# Side-chain changes in a minibinder for an Anaplasma EVE domain

Our target was the EVE domain-containing protein from Anaplasma.

Target sequence: MQERRFWLLKSEPADFAWGDMLAVCVTTWDGVKNYQAQGNLKAASVGDFAFFYHAGAEKAIKGIVKVCREFYIPENDRFGCIDVEFHSALKRSISLQEIKSVESLSSMAILKQPRLSVSEVTPAEWDTIIEMSNQ

Starting binder: DREFERRYASPEGAERLYDLLMRRLAAEGMDAAAAVFRRLFEAALDDPRARRRFVRHALAFARRFGLDFQ

Predicted structure:
Amino acid sequence: MQERRFWLLKSEPADFAWGDMLAVCVTTWDGVKNYQAQGNLKAASVGDFAFFYHAGAEKAIKGIVKVCREFYIPENDRFGCIDVEFHSALKRSISLQEIKSVESLSSMAILKQPRLSVSEVTPAEWDTIIEMSNQ
Amino acid sequence: DREFERRYASPEGAERLYDLLMRRLAAEGMDAAAAVFRRLFEAALDDPRARRRFVRHALAFARRFGLDFQ
């Protein structure tokens, strides 16, 4: 039995929103050019979960996607991507401000590296955010 | 997979993929998905990067749902 890893994926809602993810059910997660973010994509395995995060003005986690295709480099491209599928909506959105208010989340990459568009979330951080969304 | 991506990477290929995809989405009653792909394709008309992005998203969808665009 393989342990699941957890991630956070940032999307600009004007470009690709959570509603779009629901509508298409599956999409490629492309356009990621930062080397650290590329390394995170390479580390993601099929079955891993990721938070879908609205960047820009909203700054909130909206829901959960699941990795359904591991890292690949598309034809005529220098950078790789993964495919993700819709998994579930959070019962309520969790804002960046709420995350900042929780001491046990203070080391999250979304706080420490605000320009990193693909980051890992520890199991403890994941569980905390899920519990917050249920309240 | 790479062969299909290469087949649709040209402007003519992307238009063919779009037409096939939109017909299939209409047949399946997937209007919300059709709206998303229409927006992605419209962005692709004058931008090769947006065109490659459109093709990638469309093929991920097609693979997941077993659609054949030959």

All the structures and effects on affinity you will hear about were predicted by computer, not measured.

## 1. Tyrosine in place of Arg49

We begin in the binder's fourth helix, where Arg49 sat near a like charge, the target's Lys33. Tyrosine here was expected to reduce affinity sharply relative to the starting design, our first reference. The variant had no reliable binding pose. Removing a repulsion cannot explain that, but perhaps the positive charge suited the target's nearby Asp77.

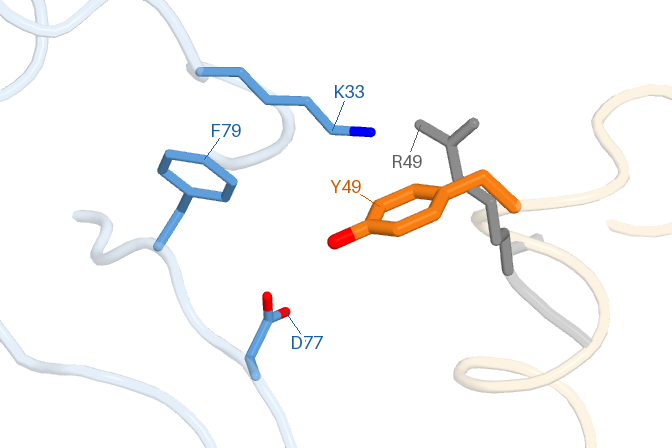
Tyrosine (orange) in place of Arg49 (gray), overlaid on the reference pose, with target Lys33, Asp77 and Phe79 (blue). Throughout, dashed lines are the polar contacts of just the one model drawn; the description keeps to bonds found in a majority of the models.

## 2. Isoleucine in place of Arg64

Further along that helix, Arg64 lay against the target's Val26 and formed a salt bridge with its Glu85. With isoleucine, a large drop in affinity was expected, and the binder's placement became uncertain. A short, beta-branched side chain may have fitted the helix poorly or fallen short of Val26.

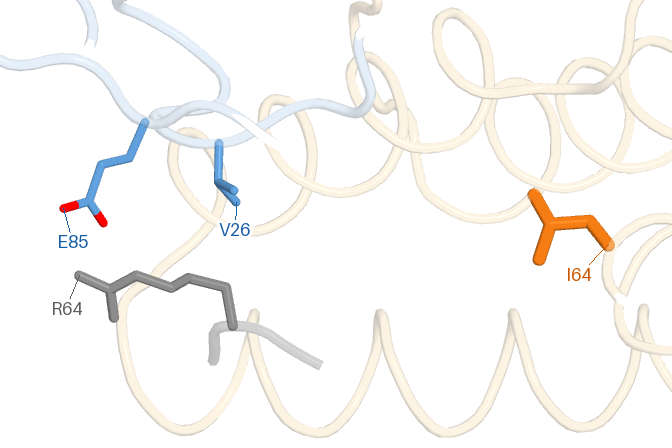
Isoleucine in place of Arg64, overlaid on the reference pose, with target Val26 and Glu85.

## 3. Glutamine in place of His57

His57, also in helix 4, hydrogen-bonded to the target's Thr27 and Asp30. Glutamine was expected to leave affinity about the same, so we kept the reference. It contacted and hydrogen-bonded to Thr27 and bonded to the backbone of target Val26 and Thr28. Meanwhile, binder Glu5 and Arg53 lost polar contacts, so gains and losses may have cancelled.

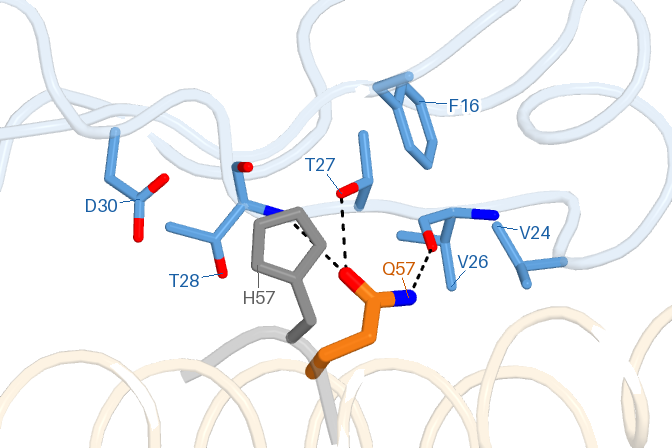
Glutamine in place of His57, with target Val26, Thr27, Thr28 and Asp30.

## 4. Glutamine in place of Phe65

The ring of Phe65, in helix 4, rested on the target's Cys25 and Val26. This mutation was expected to reduce affinity. Glutamine only grazed target Val24 and Cys25, suggesting that a polar amide was a poor cover for this hydrophobic patch.

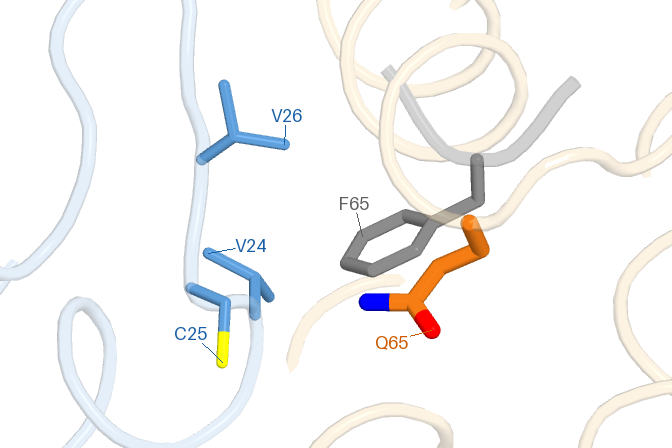
Glutamine in place of Phe65, with target Val24, Cys25 and Val26.

## 5. Threonine in place of Ala33

Now to helix 3, where Ala33 nestled against the target's Val24. Lower affinity was predicted for threonine, and no dependable pose emerged. There may have been little room for a branched side chain.

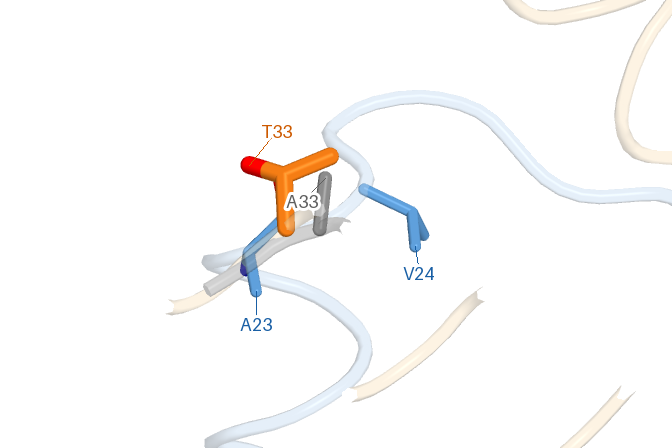
Threonine in place of Ala33, with target Ala23 and Val24.

## 6. Leucine in place of Ala60

Back in helix 4, Ala60 just brushed the target's Val26, Thr27, Thr28 and Asp83. Leucine was expected to enhance affinity greatly, and this variant became the reference.

The longer side chain settled against Val26, Thr27 and Asp83, probably filling space that alanine had left open. Notice that the gain came despite three lost polar contacts: from binder Glu5, Arg53 and Arg64 to the target's Glu75 backbone, Asp15 and Glu85, respectively.

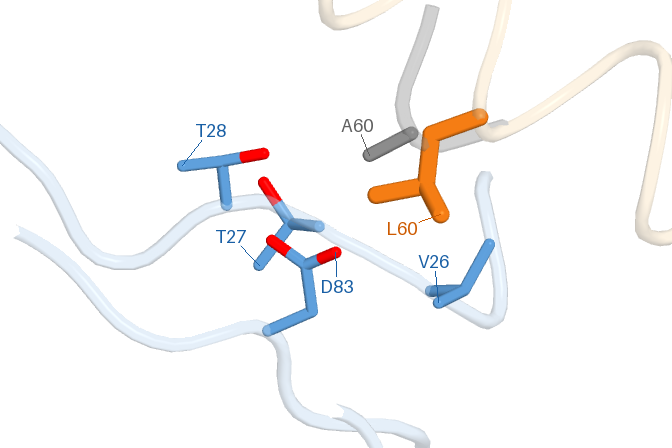
Leucine in place of Ala60, with target Val26, Thr27, Thr28 and Asp83.

## 7. Methionine in place of Arg52

In the new reference, Arg52 of helix 4 leaned on the target's Asn76 and hydrogen-bonded to its backbone. Methionine was expected to reduce affinity severely, and the pose could not be trusted. It offered neither a hydrogen-bond donor nor a positive charge, which likely mattered beside this acidic target loop.

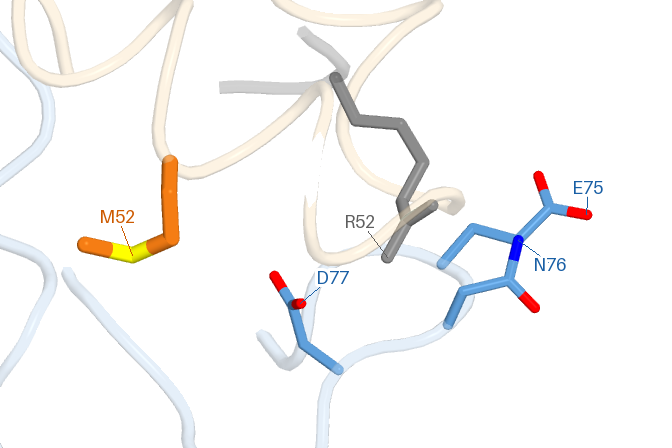
Methionine in place of Arg52, overlaid on the reference pose, with target Glu75, Asn76 and Asp77.

## 8. Proline in place of Leu67

Leu67, in the binder's tail, had no lasting contact with the target. For proline, the prediction was reduced affinity. It made no stable contact either, and binder Arg64 even regained its bridge to target Glu85. The contacts did not explain the loss, though proline may have strained the backbone just beyond helix 4.

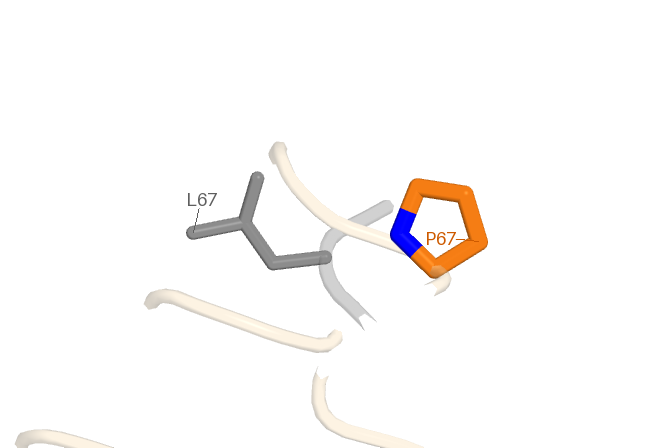
Proline in place of Leu67, with no target residue close enough to draw.

## 9. Tryptophan in place of Phe37

Phe37, in helix 3, lightly touched the target's Val24 in this reference. Tryptophan was expected to cost a great deal of affinity, and it left the pose unresolved. The larger ring may have crowded the interface or the binder's own core.

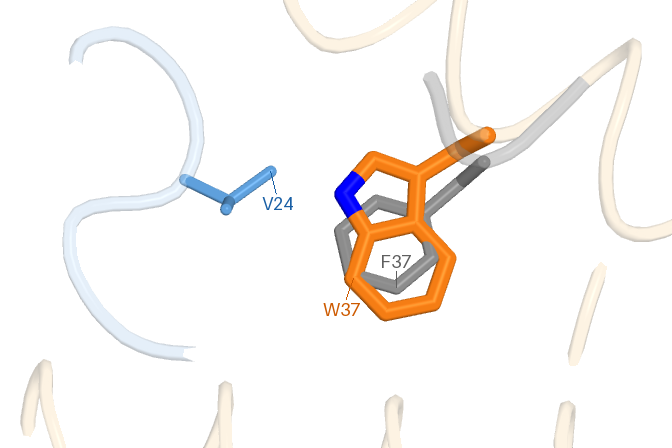
Tryptophan in place of Phe37, overlaid on the reference pose, with target Val24.

## 10. Glutamine in place of Arg39

In the same helix, Arg39 formed a salt bridge with the target's Asp20. Predicted affinity fell steeply with glutamine, and no convincing complex was found. A neutral amide can hydrogen-bond, but it presumably could not substitute for that charge pair.

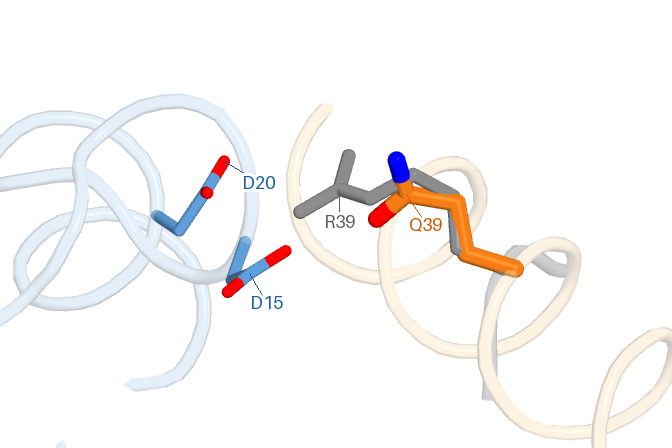
Glutamine in place of Arg39, overlaid on the reference pose, with target Asp15 and Asp20.

## 11. Glutamine in place of His57

We return to His57, now with Leu60 one helical turn away. The histidine hydrogen-bonded to the target's Thr27 and Asp30 and lay against its Thr28. Glutamine was expected to enhance affinity substantially, and we carried it forward with Leu60 as the reference.

Gln57 fitted against target Val24 and Thr27, hydrogen-bonding to Thr27 and the Val26 backbone. Binder Arg53 gained hydrogen bonds to Thr27 and the Thr28 backbone, while binder Arg56 came to rest on Thr28. Remember that this mutation had looked neutral earlier. The backgrounds differed only at position 60, so leucine may have seated the helix where these bonds could pay off.

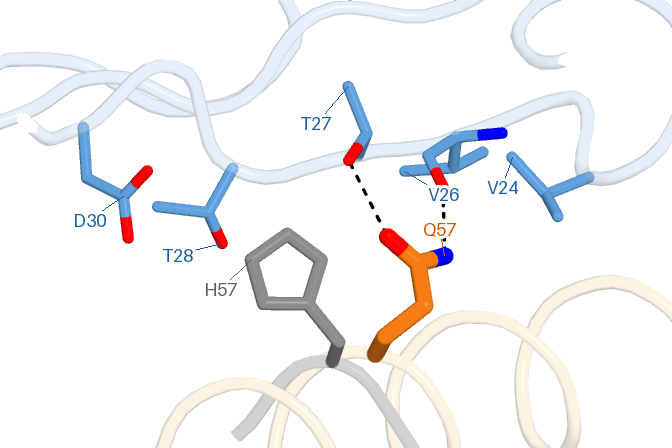
Glutamine in place of His57, with target Val24, Val26, Thr27, Thr28 and Asp30.

## 12. Arginine in place of Gly29

Gly29 sat in the binder loop after helix 2, without a consistent target contact. Arginine was expected to make little difference to affinity and was not kept. It found no partner on the target, although binder Arg52 regained its hydrogen bond to the target's Asn76 backbone.

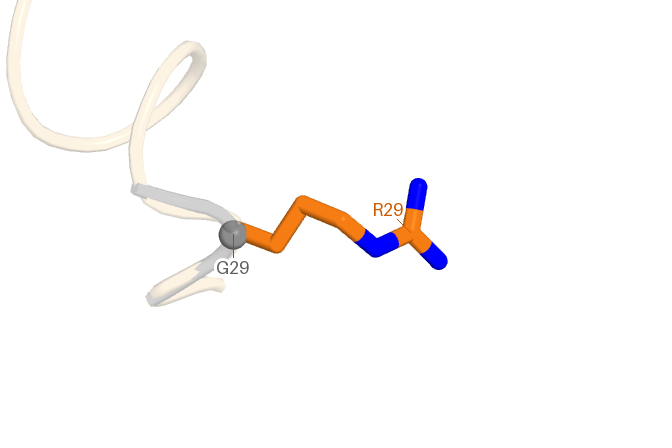
Arginine in place of Gly29, with no target residue close enough to draw.

## 13. Serine in place of Arg39

Here, binder Arg39 both paired with the target's Asp20 and hydrogen-bonded to its Asp15 backbone. Serine was expected to reduce affinity drastically, leaving no credible pose. Taken with glutamine, that suggested the site called for a long, positively charged side chain.

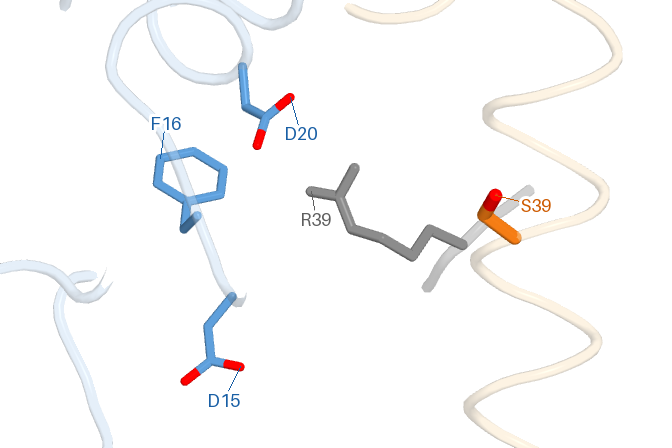
Serine in place of Arg39, overlaid on the reference pose, with target Asp15, Phe16 and Asp20.

## 14. Arginine in place of Glu42

Glu42, in helix 3, did not regularly touch the target. Reversing its charge left expected affinity essentially unchanged, and the reference stood. Arginine made no lasting contact either, probably lying too far from the target's acidic groups.

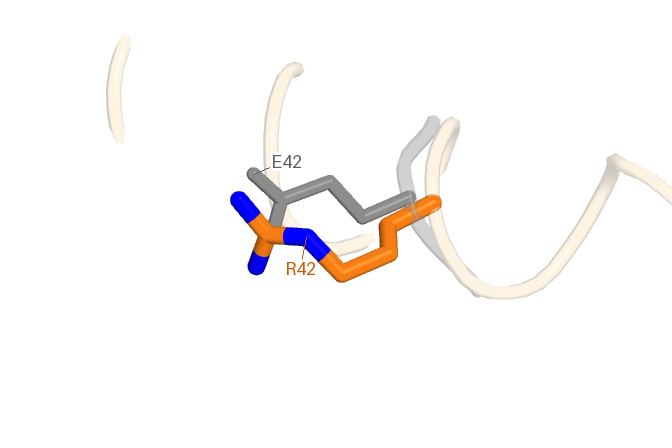
Arginine in place of Glu42, with no target residue close enough to draw.

## 15. Tyrosine in place of Arg64

By now, binder Arg64 rested on the target's Val26 without a salt bridge. Similar affinity was expected with tyrosine, so arginine stayed. The ring covered target Cys25 and Val26. Reach may therefore have mattered more than charge, though isoleucine had been tried in a different background.

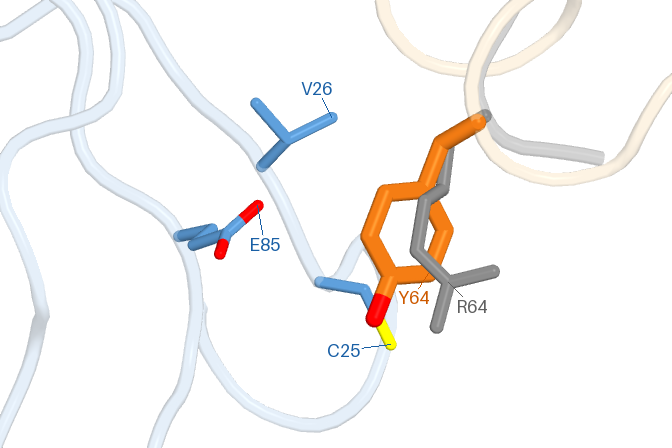
Tyrosine in place of Arg64, with target Cys25, Val26 and Glu85.

## 16. Alanine in place of Glu3

Glu3, in helix 1, had no persistent target contact. Alanine was not expected to shift affinity appreciably, and we kept the reference. It too stayed clear of the target, so there was apparently little to gain or lose.

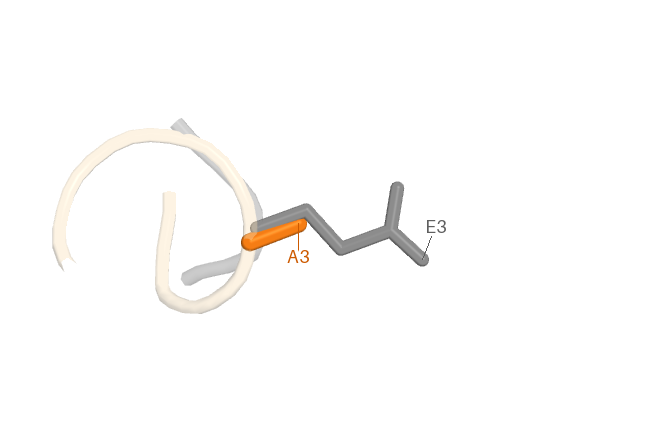
Alanine in place of Glu3, with no target residue close enough to draw.

## 17. Arginine in place of Glu28

Glu28, in helix 2, also lay outside the interface. With arginine, expected affinity held roughly level, and the mutation was set aside. The new charge found no regular target partner, which likely explained its lack of effect.

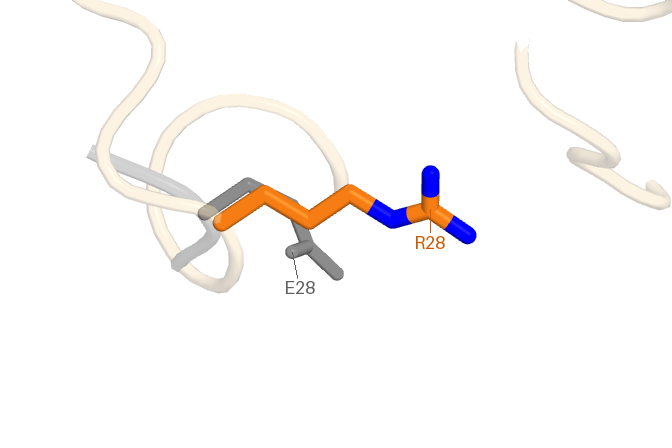
Arginine in place of Glu28, with no target residue close enough to draw.

## What this target wants from a binder

The best design was variant 11, carrying Gln57 and Leu60. It had a confidently modelled interface and was expected to bind far more tightly than the starting binder.

Final sequence: DREFERRYASPEGAERLYDLLMRRLAAEGMDAAAAVFRRLFEAALDDPRARRRFVRQALLFARRFGLDFQ

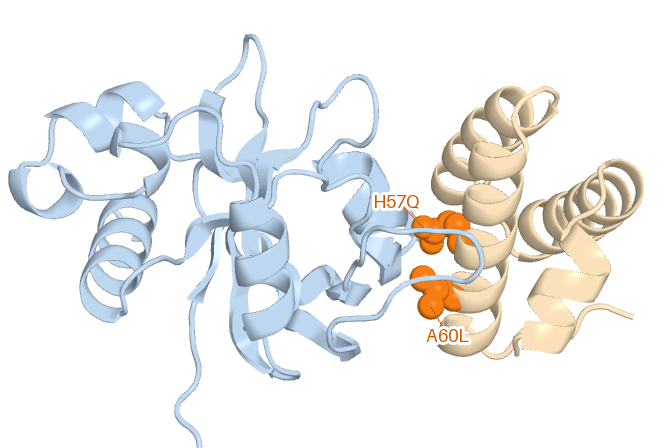
The final complex, with the target pale blue, the binder pale orange and the changed side chains as orange spheres.

So what did the predictions favor? At the center, they favored covering the target's Val24 through Thr28. Binder Leu60 supplied hydrophobic bulk and, with it present, Gln57 supplied an amide that bonded to the target strand. Binder Val36, Phe61, Phe65 and the long side chain at 64 provided further packing.

Around that center, they favored arginines facing acidic target residues: Arg39 with Asp20, Arg49 with Asp77, Arg53 with Asp30 and Arg6 with Glu75. Of these, only 39 and 49 were tested.

They argued against removing the binder's positive charge at 39, 49 or 52, adding bulk at 33 or 37, or using isoleucine at 64, glutamine at 65 or proline at 67. Charge changes away from the interface brought no predicted benefit.